The target was a DUF465 domain-containing protein from Roseovarius.

Target sequence: MSQLPKEFYDEFPDHADQIKKLEAENPDFRAKALRYHELQRAAHRAEMDEEPQSQEADVEMMKERDTMRDELMRHIMI

Starting nanobody, numbered sequentially along the chain, as is the target: QVQLQESGGGLVQAGGSLRLSCAASGSTLSNSPVGWYRQAPGKEREFVAGILSNDDTHYADSVKGRFTISRDNDTVYLQMNSLKPEDTAVYYCAAYVPDPDGRNIPHTYWGQGTQVTVSS

A model of the two together, with the target as the first chain:
Amino acid sequence: MSQLPKEFYDEFPDHADQIKKLEAENPDFRAKALRYHELQRAAHRAEMDEEPQSQEADVEMMKERDTMRDELMRHIMI
Amino acid sequence: QVQLQESGGGLVQAGGSLRLSCAASGSTLSNSPVGWYRQAPGKEREFVAGILSNDDTHYADSVKGRFTISRDNDTVYLQMNSLKPEDTAVYYCAAYVPDPDGRNIPHTYWGQGTQVTVSS
Repeated sequence: MSQLPKEFYDEFPDHADQIKKLEAENPDFRAKALRYHELQRAAHRAEMDEEPQSQEADVEMMKERDTMRDELMRHIMI
Repeated sequence: QVQLQESGGGLVQAGGSLRLSCAASGSTLSNSPVGWYRQAPGKEREFVAGILSNDDTHYADSVKGRFTISRDNDTVYLQMNSLKPEDTAVYYCAAYVPDPDGRNIPHTYWGQGTQVTVSS
């Protein structure tokens, strides 16, 4: 069973218990949470201009990130 | 920082309607997931309705078909129709703001709540 990085829980500080339950019970949630975390780190590097990419690639990455966040929030809000 | 304010609560007879509003100061709700929750005395807070950043909506089974969540610019609404005495509770809006400082320091922000009382 893989654990999500601490930084992920810091993004959802009011939802830690729900996230731990979802992570244990829902493999699709865990996969999406890991993907979202990767995309957040990539977005941070692009914002800091540390890994230059095309504007189209950056926009597409941030769109995927936002889609993953909505999918996560669909579970977390309930 | 970000502050949420609920409004529209009050006393209404069973079968009646109310419209709750949730607005933010210090940020925008136009792209934030927002949820309505309620808590009756002696009970746990429960989810009522939610709207995601893409405007997809979700409802608790107990309110489905009677309540409608919507967003208009920076204001999120909960239209409550066919109200029942069991809908009596303090209603809270909560907004997830994923990047309020531009450095991934997100918060879930809560309003102070608005009382809804449904008399029989």

All structures and binding effects described here are model predictions, not experimental findings.

## Step 1: P98→D

The swap P98→D in the binder's CDR3 left predicted binding about the same. Proline had only grazed target R69, whereas aspartate formed salt bridges with R65 and R69. However, it also lay near the like charge of target D66, and binder T108 lost its hydrogen bond to target H15. These costs may have offset the salt bridges and the smaller gains nearby. The starting design remained the running best.

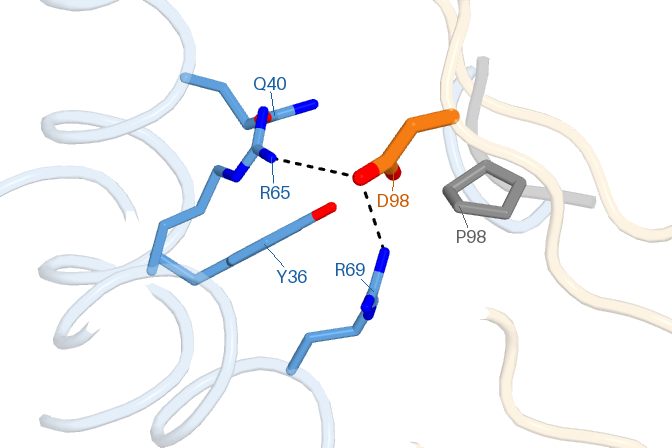
P98→D near target Y36, Q40, R65 and R69, with the old side chain gray, the new one orange and the target's residues blue. In every panel, a dashed line is a polar contact in that particular model; the text goes by what most predictions agree on, which may be fewer bonds.

## Step 2: L52→K

With L52→K in CDR2, the nanobody was predicted to bind far worse. Leucine had rested against D70, M73 and R74 on a target helix, and the lysine variant could not be placed reliably. A nonpolar side chain probably suited the methionine and the hydrocarbon stem of the arginine, while lysine would bring a positive charge close to R74. Leucine stayed.

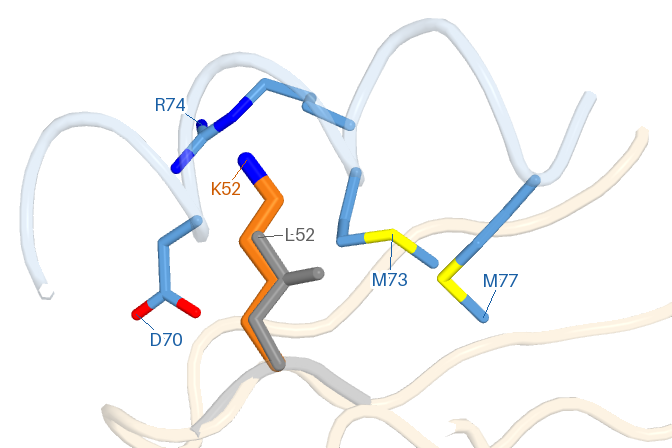
L52→K laid onto the earlier design's pose, with target D70, M73, R74 and M77.

## Step 3: Y96→V

Y96→V in CDR3 gave a poorer predicted binder. Tyrosine had lain against target E11, F12, R69 and M73 and hydrogen-bonded to the backbone of E11, linking separate stretches of the target chain. No trustworthy binding arrangement emerged for valine, which presumably lacked the reach and broad surface to span them. The swap was dropped.

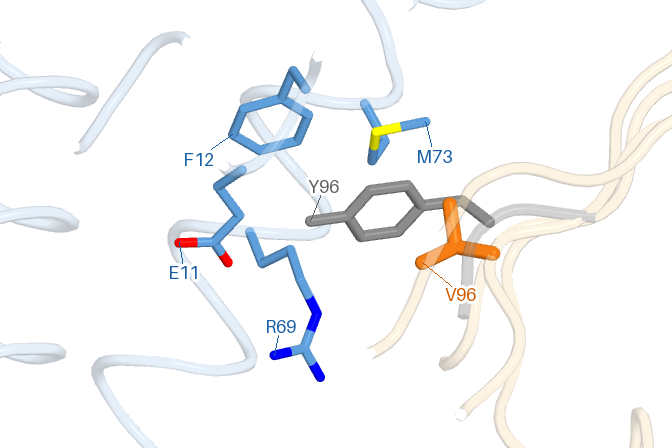
Y96→V laid onto the earlier design's pose, with target E11, F12, R69 and M73.

## Step 4: R103→L

R103→L, also in CDR3, made no clear difference to predicted binding. Arginine had made no lasting contact with the target, while leucine touched target H44. Binder H58 gained a hydrogen bond to target R74, and target H15 traded its hydrogen bond with binder T108 for one with Y96. The new contacts brought no net benefit, and the running best kept its arginine.

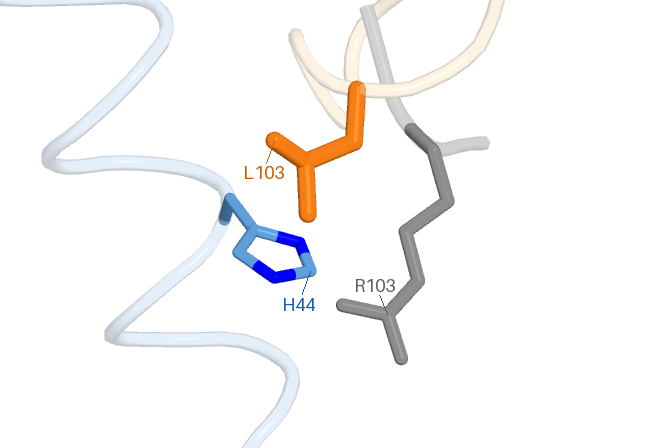
R103→L beside target H44, with the old binder laid onto the new pose.

## Step 5: S53→R

Predicted binding was essentially unchanged by S53→R in CDR2. Serine had hydrogen-bonded to target D70 through both its backbone and its side chain. Arginine formed a salt bridge with D70 instead, but came near the positive charge of target R69. The binder shifted, and its N54 lost a backbone hydrogen bond to D70. The salt bridge seemed only to replace what had been given up, and serine was retained.

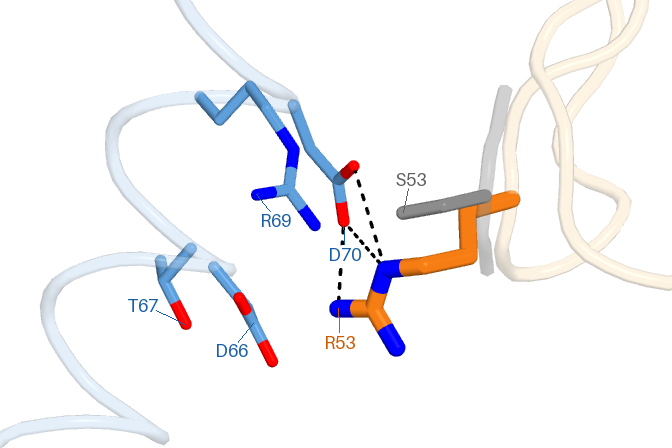
S53→R with target D66, T67, R69 and D70.

## Step 6: Y96→R

The Y96→R variant was expected to be a much weaker binder. Tyrosine's contacts with target E11, F12, R69 and M73 gave way to an uncertain placement of the whole nanobody. Arginine had the length that valine lacked, so reach alone appeared insufficient. Its charge was probably unwelcome beside the nonpolar F12 and M73 and the positive R69, and it was not adopted.

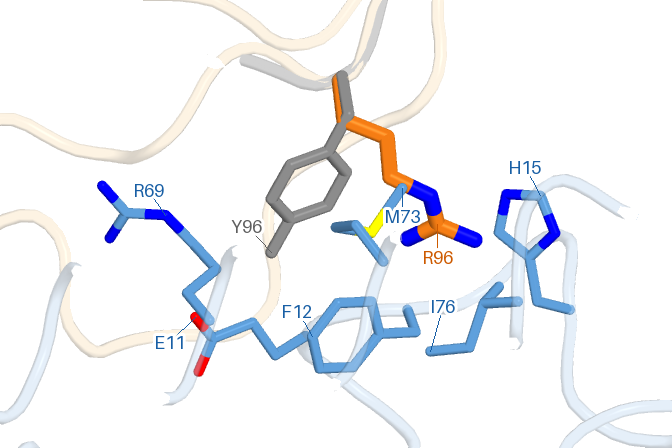
Y96→R laid onto the earlier design's pose, with target E11, F12, H15, R69, M73 and I76.

## Step 7: Y96→K

Y96→K was strongly disfavored by the calculation. Again, no dependable model of the complex emerged. Lysine might in principle have paired with target E11, but it could not reproduce the flat surface that tyrosine presented to F12 and M73. Taken together, the swaps at this position suggested a need for a large, uncharged side chain, perhaps specifically an aromatic one. Tyrosine stayed.

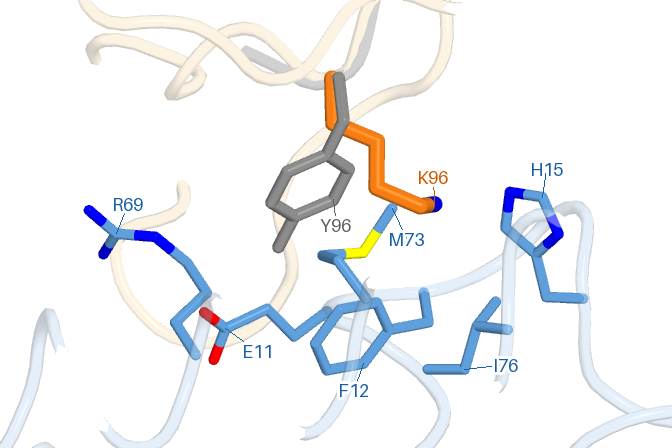
Y96→K laid onto the earlier design's pose, with target E11, F12, H15, R69, M73 and I76.

## Step 8: T108→V

After T108→V in CDR3, predicted binding was weaker. Threonine had hydrogen-bonded to H15 in a target loop, and the valine variant's position on the target was uncertain. Valine is similar in shape but has a methyl in place of the hydroxyl, so the polar group probably mattered. That particular bond may not have been the whole explanation, since steps 1 and 4 had lost it without a net penalty. Threonine was kept.

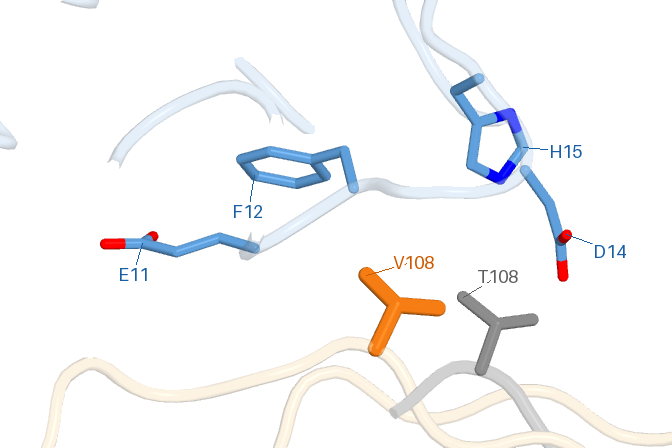
T108→V with target E11, F12, D14 and H15.

## Step 9: P33→R

P33→R in CDR1 produced a far poorer predicted binder. The compact proline had sat against target M73, whereas the arginine variant yielded no reliable fit. A long, charged side chain was probably hard to accommodate against this nonpolar part of the helix. The running best was unchanged.

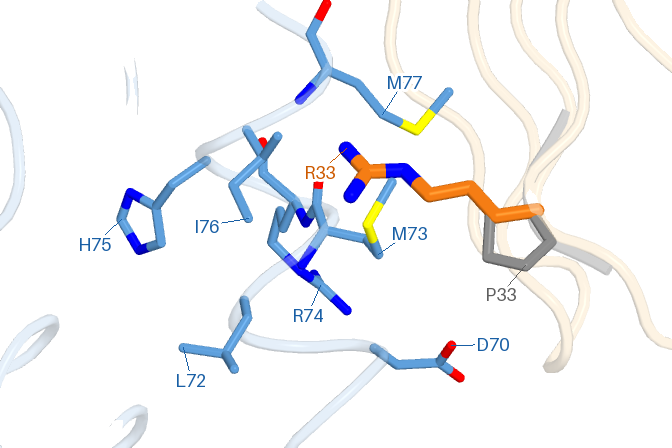
P33→R laid onto the earlier design's pose, with target D70, M73, R74 and M77 among the residues shown.

## Step 10: P33→A

With P33→A, the nanobody was predicted to bind about as well as before. Alanine preserved the contact with target M73, while binder Y37 settled against target M77 and binder I105 against target E11. Proline's ring therefore appeared dispensable, provided its replacement was small and nonpolar. Alanine offered no clear advantage and was not carried forward.

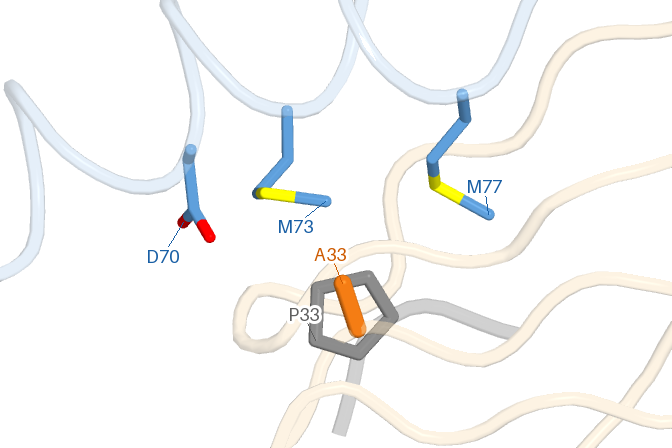
P33→A with target D70, M73 and M77.

## Step 11: P33→K

Predicted binding was much weaker with P33→K. Whereas proline and alanine had both fitted against target M73, lysine left the placement of the binder in doubt. The parallel with arginine suggested that the site tolerated length or positive charge poorly, although these swaps could not separate the two. Proline remained.

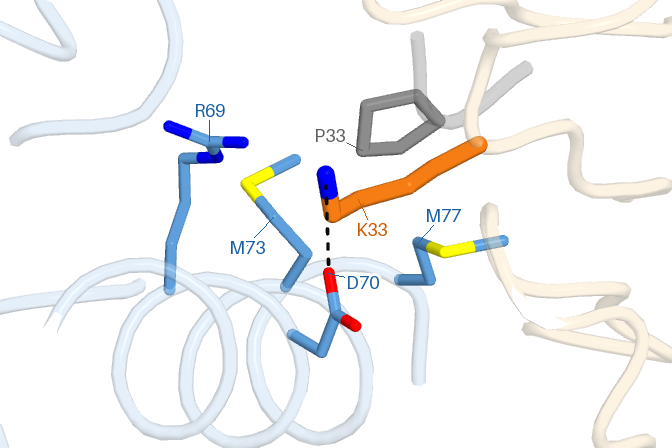
P33→K with target R69, D70, M73 and M77.

## Step 12: H58→F

H58→F in CDR2 gave a better predicted binder. Histidine had touched only target R74. Phenylalanine kept that contact and extended it to M77 and I78 at the target's C-terminus, where a larger, nonpolar ring plausibly made a better partner. Binder P33 and Y96 also came against M77, and binder R103 formed a salt bridge with target E11. Contacts of binder Y96 with target F12 and binder P106 with target E11 were lost. This variant became the running best.

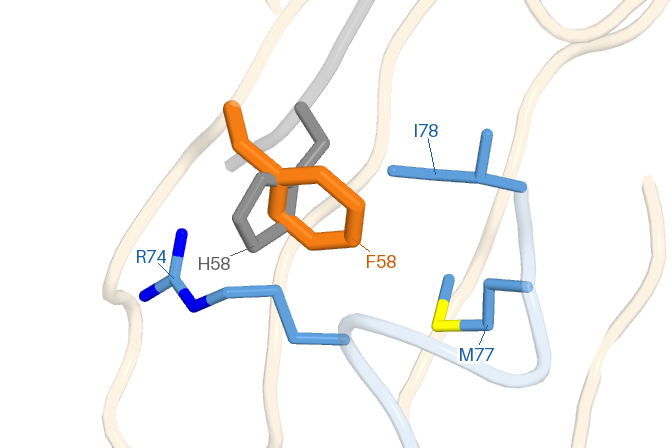
H58→F with target R74, M77 and I78.

## Step 13: I105→N

I105→N in CDR3 had little effect on predicted binding. In the running best, isoleucine lay against target E11 and P13, while asparagine kept only the contact with E11. The nonpolar contact with P13 thus seemed to contribute little. Isoleucine was retained.

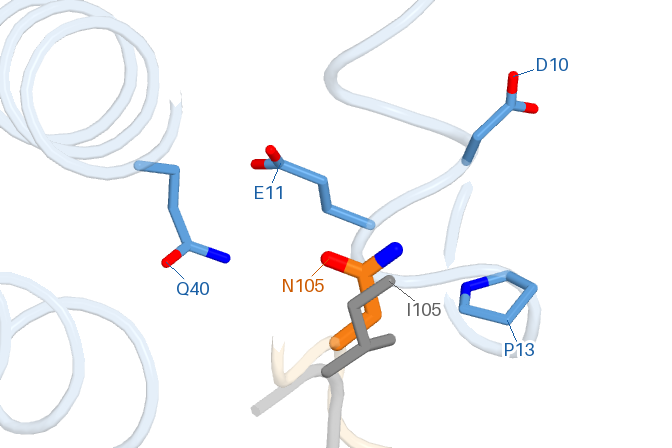
I105→N with target D10, E11, P13 and Q40.

## Step 14: P106→M

The CDR3 swap P106→M was favored by the calculation. Proline had touched target F12. Methionine contacted both F12 and M73, and its backbone hydrogen-bonded to the backbone of target E11. Replacing proline frees a backbone NH, and the longer, flexible side chain could reach further across the nonpolar surface. Either feature may have helped outweigh the loss of the salt bridge between binder R103 and target E11. The swap joined F58 in the running best.

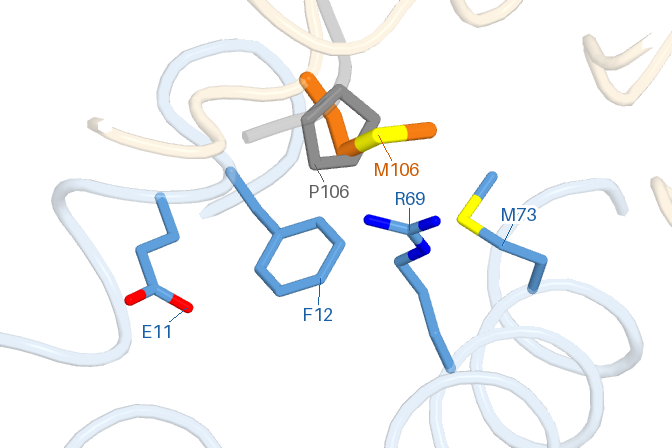
P106→M with target E11, F12, R69 and M73.

## Step 15: V97→I

V97→I in CDR3 left the nanobody a comparable predicted binder. Neither valine nor isoleucine made a persistent contact with the target, so the extra carbon apparently had nothing there to engage. Binder T108 lost a hydrogen bond to target D14 without evident cost. The running best kept valine.

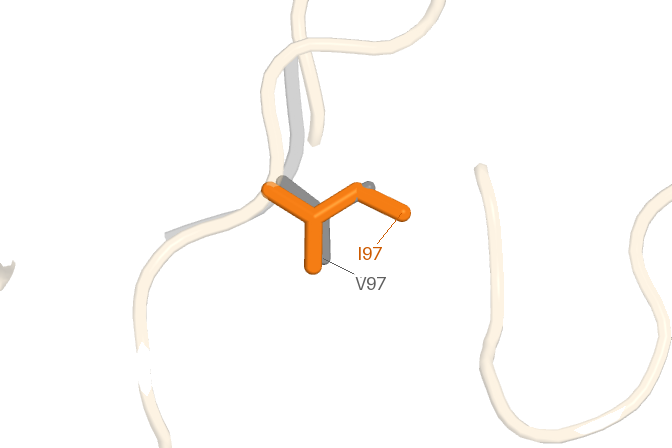
V97→I, with no target residue close enough to be drawn.

## Step 16: N104→F

The calculation showed no clear preference for or against N104→F in CDR3. Asparagine had touched and hydrogen-bonded to target Q40. Phenylalanine gave up that bond but spread across target E11, Q40 and H44. Binder Y96 gained contact with target H15, while binder T108 lost its hydrogen bond to target D14. Wider coverage of these polar residues may simply have balanced the lost bonds, and asparagine stayed.

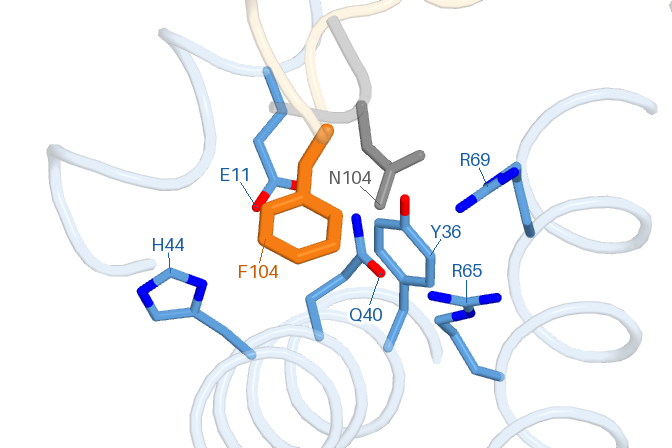
N104→F with target E11, Y36, Q40, H44, R65 and R69.

## Step 17: P98→L

With P98→L in CDR3, the nanobody was expected to be a stronger binder. Leucine, like proline, only brushed target R69, and binder T108 lost a hydrogen bond to target D14, so the contacts did not explain the gain. An effect on loop shape was possible, although removing proline had not been enough in step 1, where aspartate was tried in the starting design. The variant became the running best.

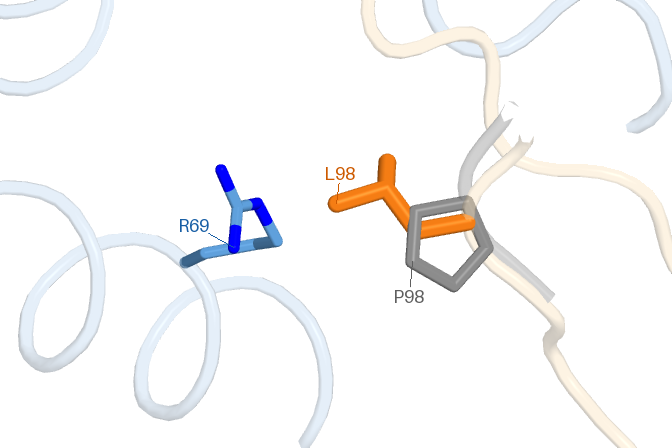
P98→L beside target R69.

## The resulting design and the target's preferences

The best design overall carried H58→F + P98→L + P106→M. It was predicted to bind far better than the starting nanobody, with moderate confidence in the modelled interface.

Final sequence: QVQLQESGGGLVQAGGSLRLSCAASGSTLSNSPVGWYRQAPGKEREFVAGILSNDDTFYADSVKGRFTISRDNDTVYLQMNSLKPEDTAVYYCAAYVLDPDGRNIMHTYWGQGTQVTVSS

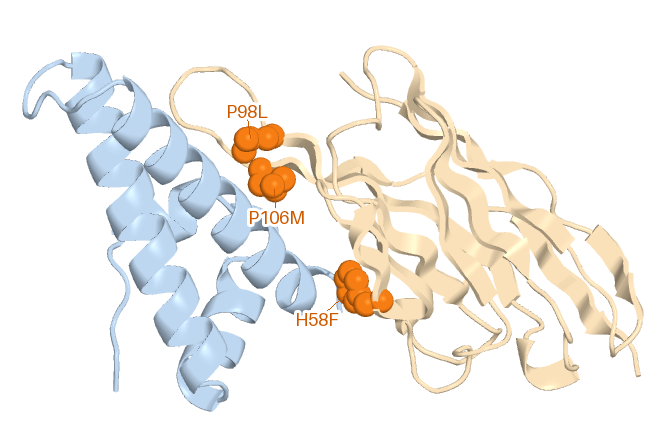
The whole final complex, with the target pale blue, the binder pale orange and the side chains that differ from the start as orange spheres.

The predictions favored nonpolar coverage of target M73, M77 and I78. In the final model, binder L52 lay against target D70, M73 and R74, binder F58 against R74, M77 and I78, and binder Y96 against M73 and M77. Of the residues tried, leucine was preferred at binder position 52, phenylalanine at 58 and tyrosine at 96, while position 33 accepted the small proline or alanine. Framework Y37 and F47, never varied, met target M77 and I78 respectively.

Polar contacts bordered this patch. Binder S53 and N54 hydrogen-bonded to target D70, and binder D56 paired with target R74. Along target residues E11 to H15, the calculation favored methionine at binder position 106, with its backbone bond to E11 and contact with F12, and threonine at 108, with its bond to H15. Leucine was favored at binder position 98 for reasons that remained unclear.

Above all, the predictions argued against long, positively charged side chains at binder positions 33, 52 and 96, and also against valine at 96 or 108. Neither new salt bridges from binder positions 53 and 98 nor nonpolar contacts near target Q40 and H44 brought a predicted gain. The calculation favored keeping charge away from the methionine-rich patch and fitting uncharged side chains of suitable size against it.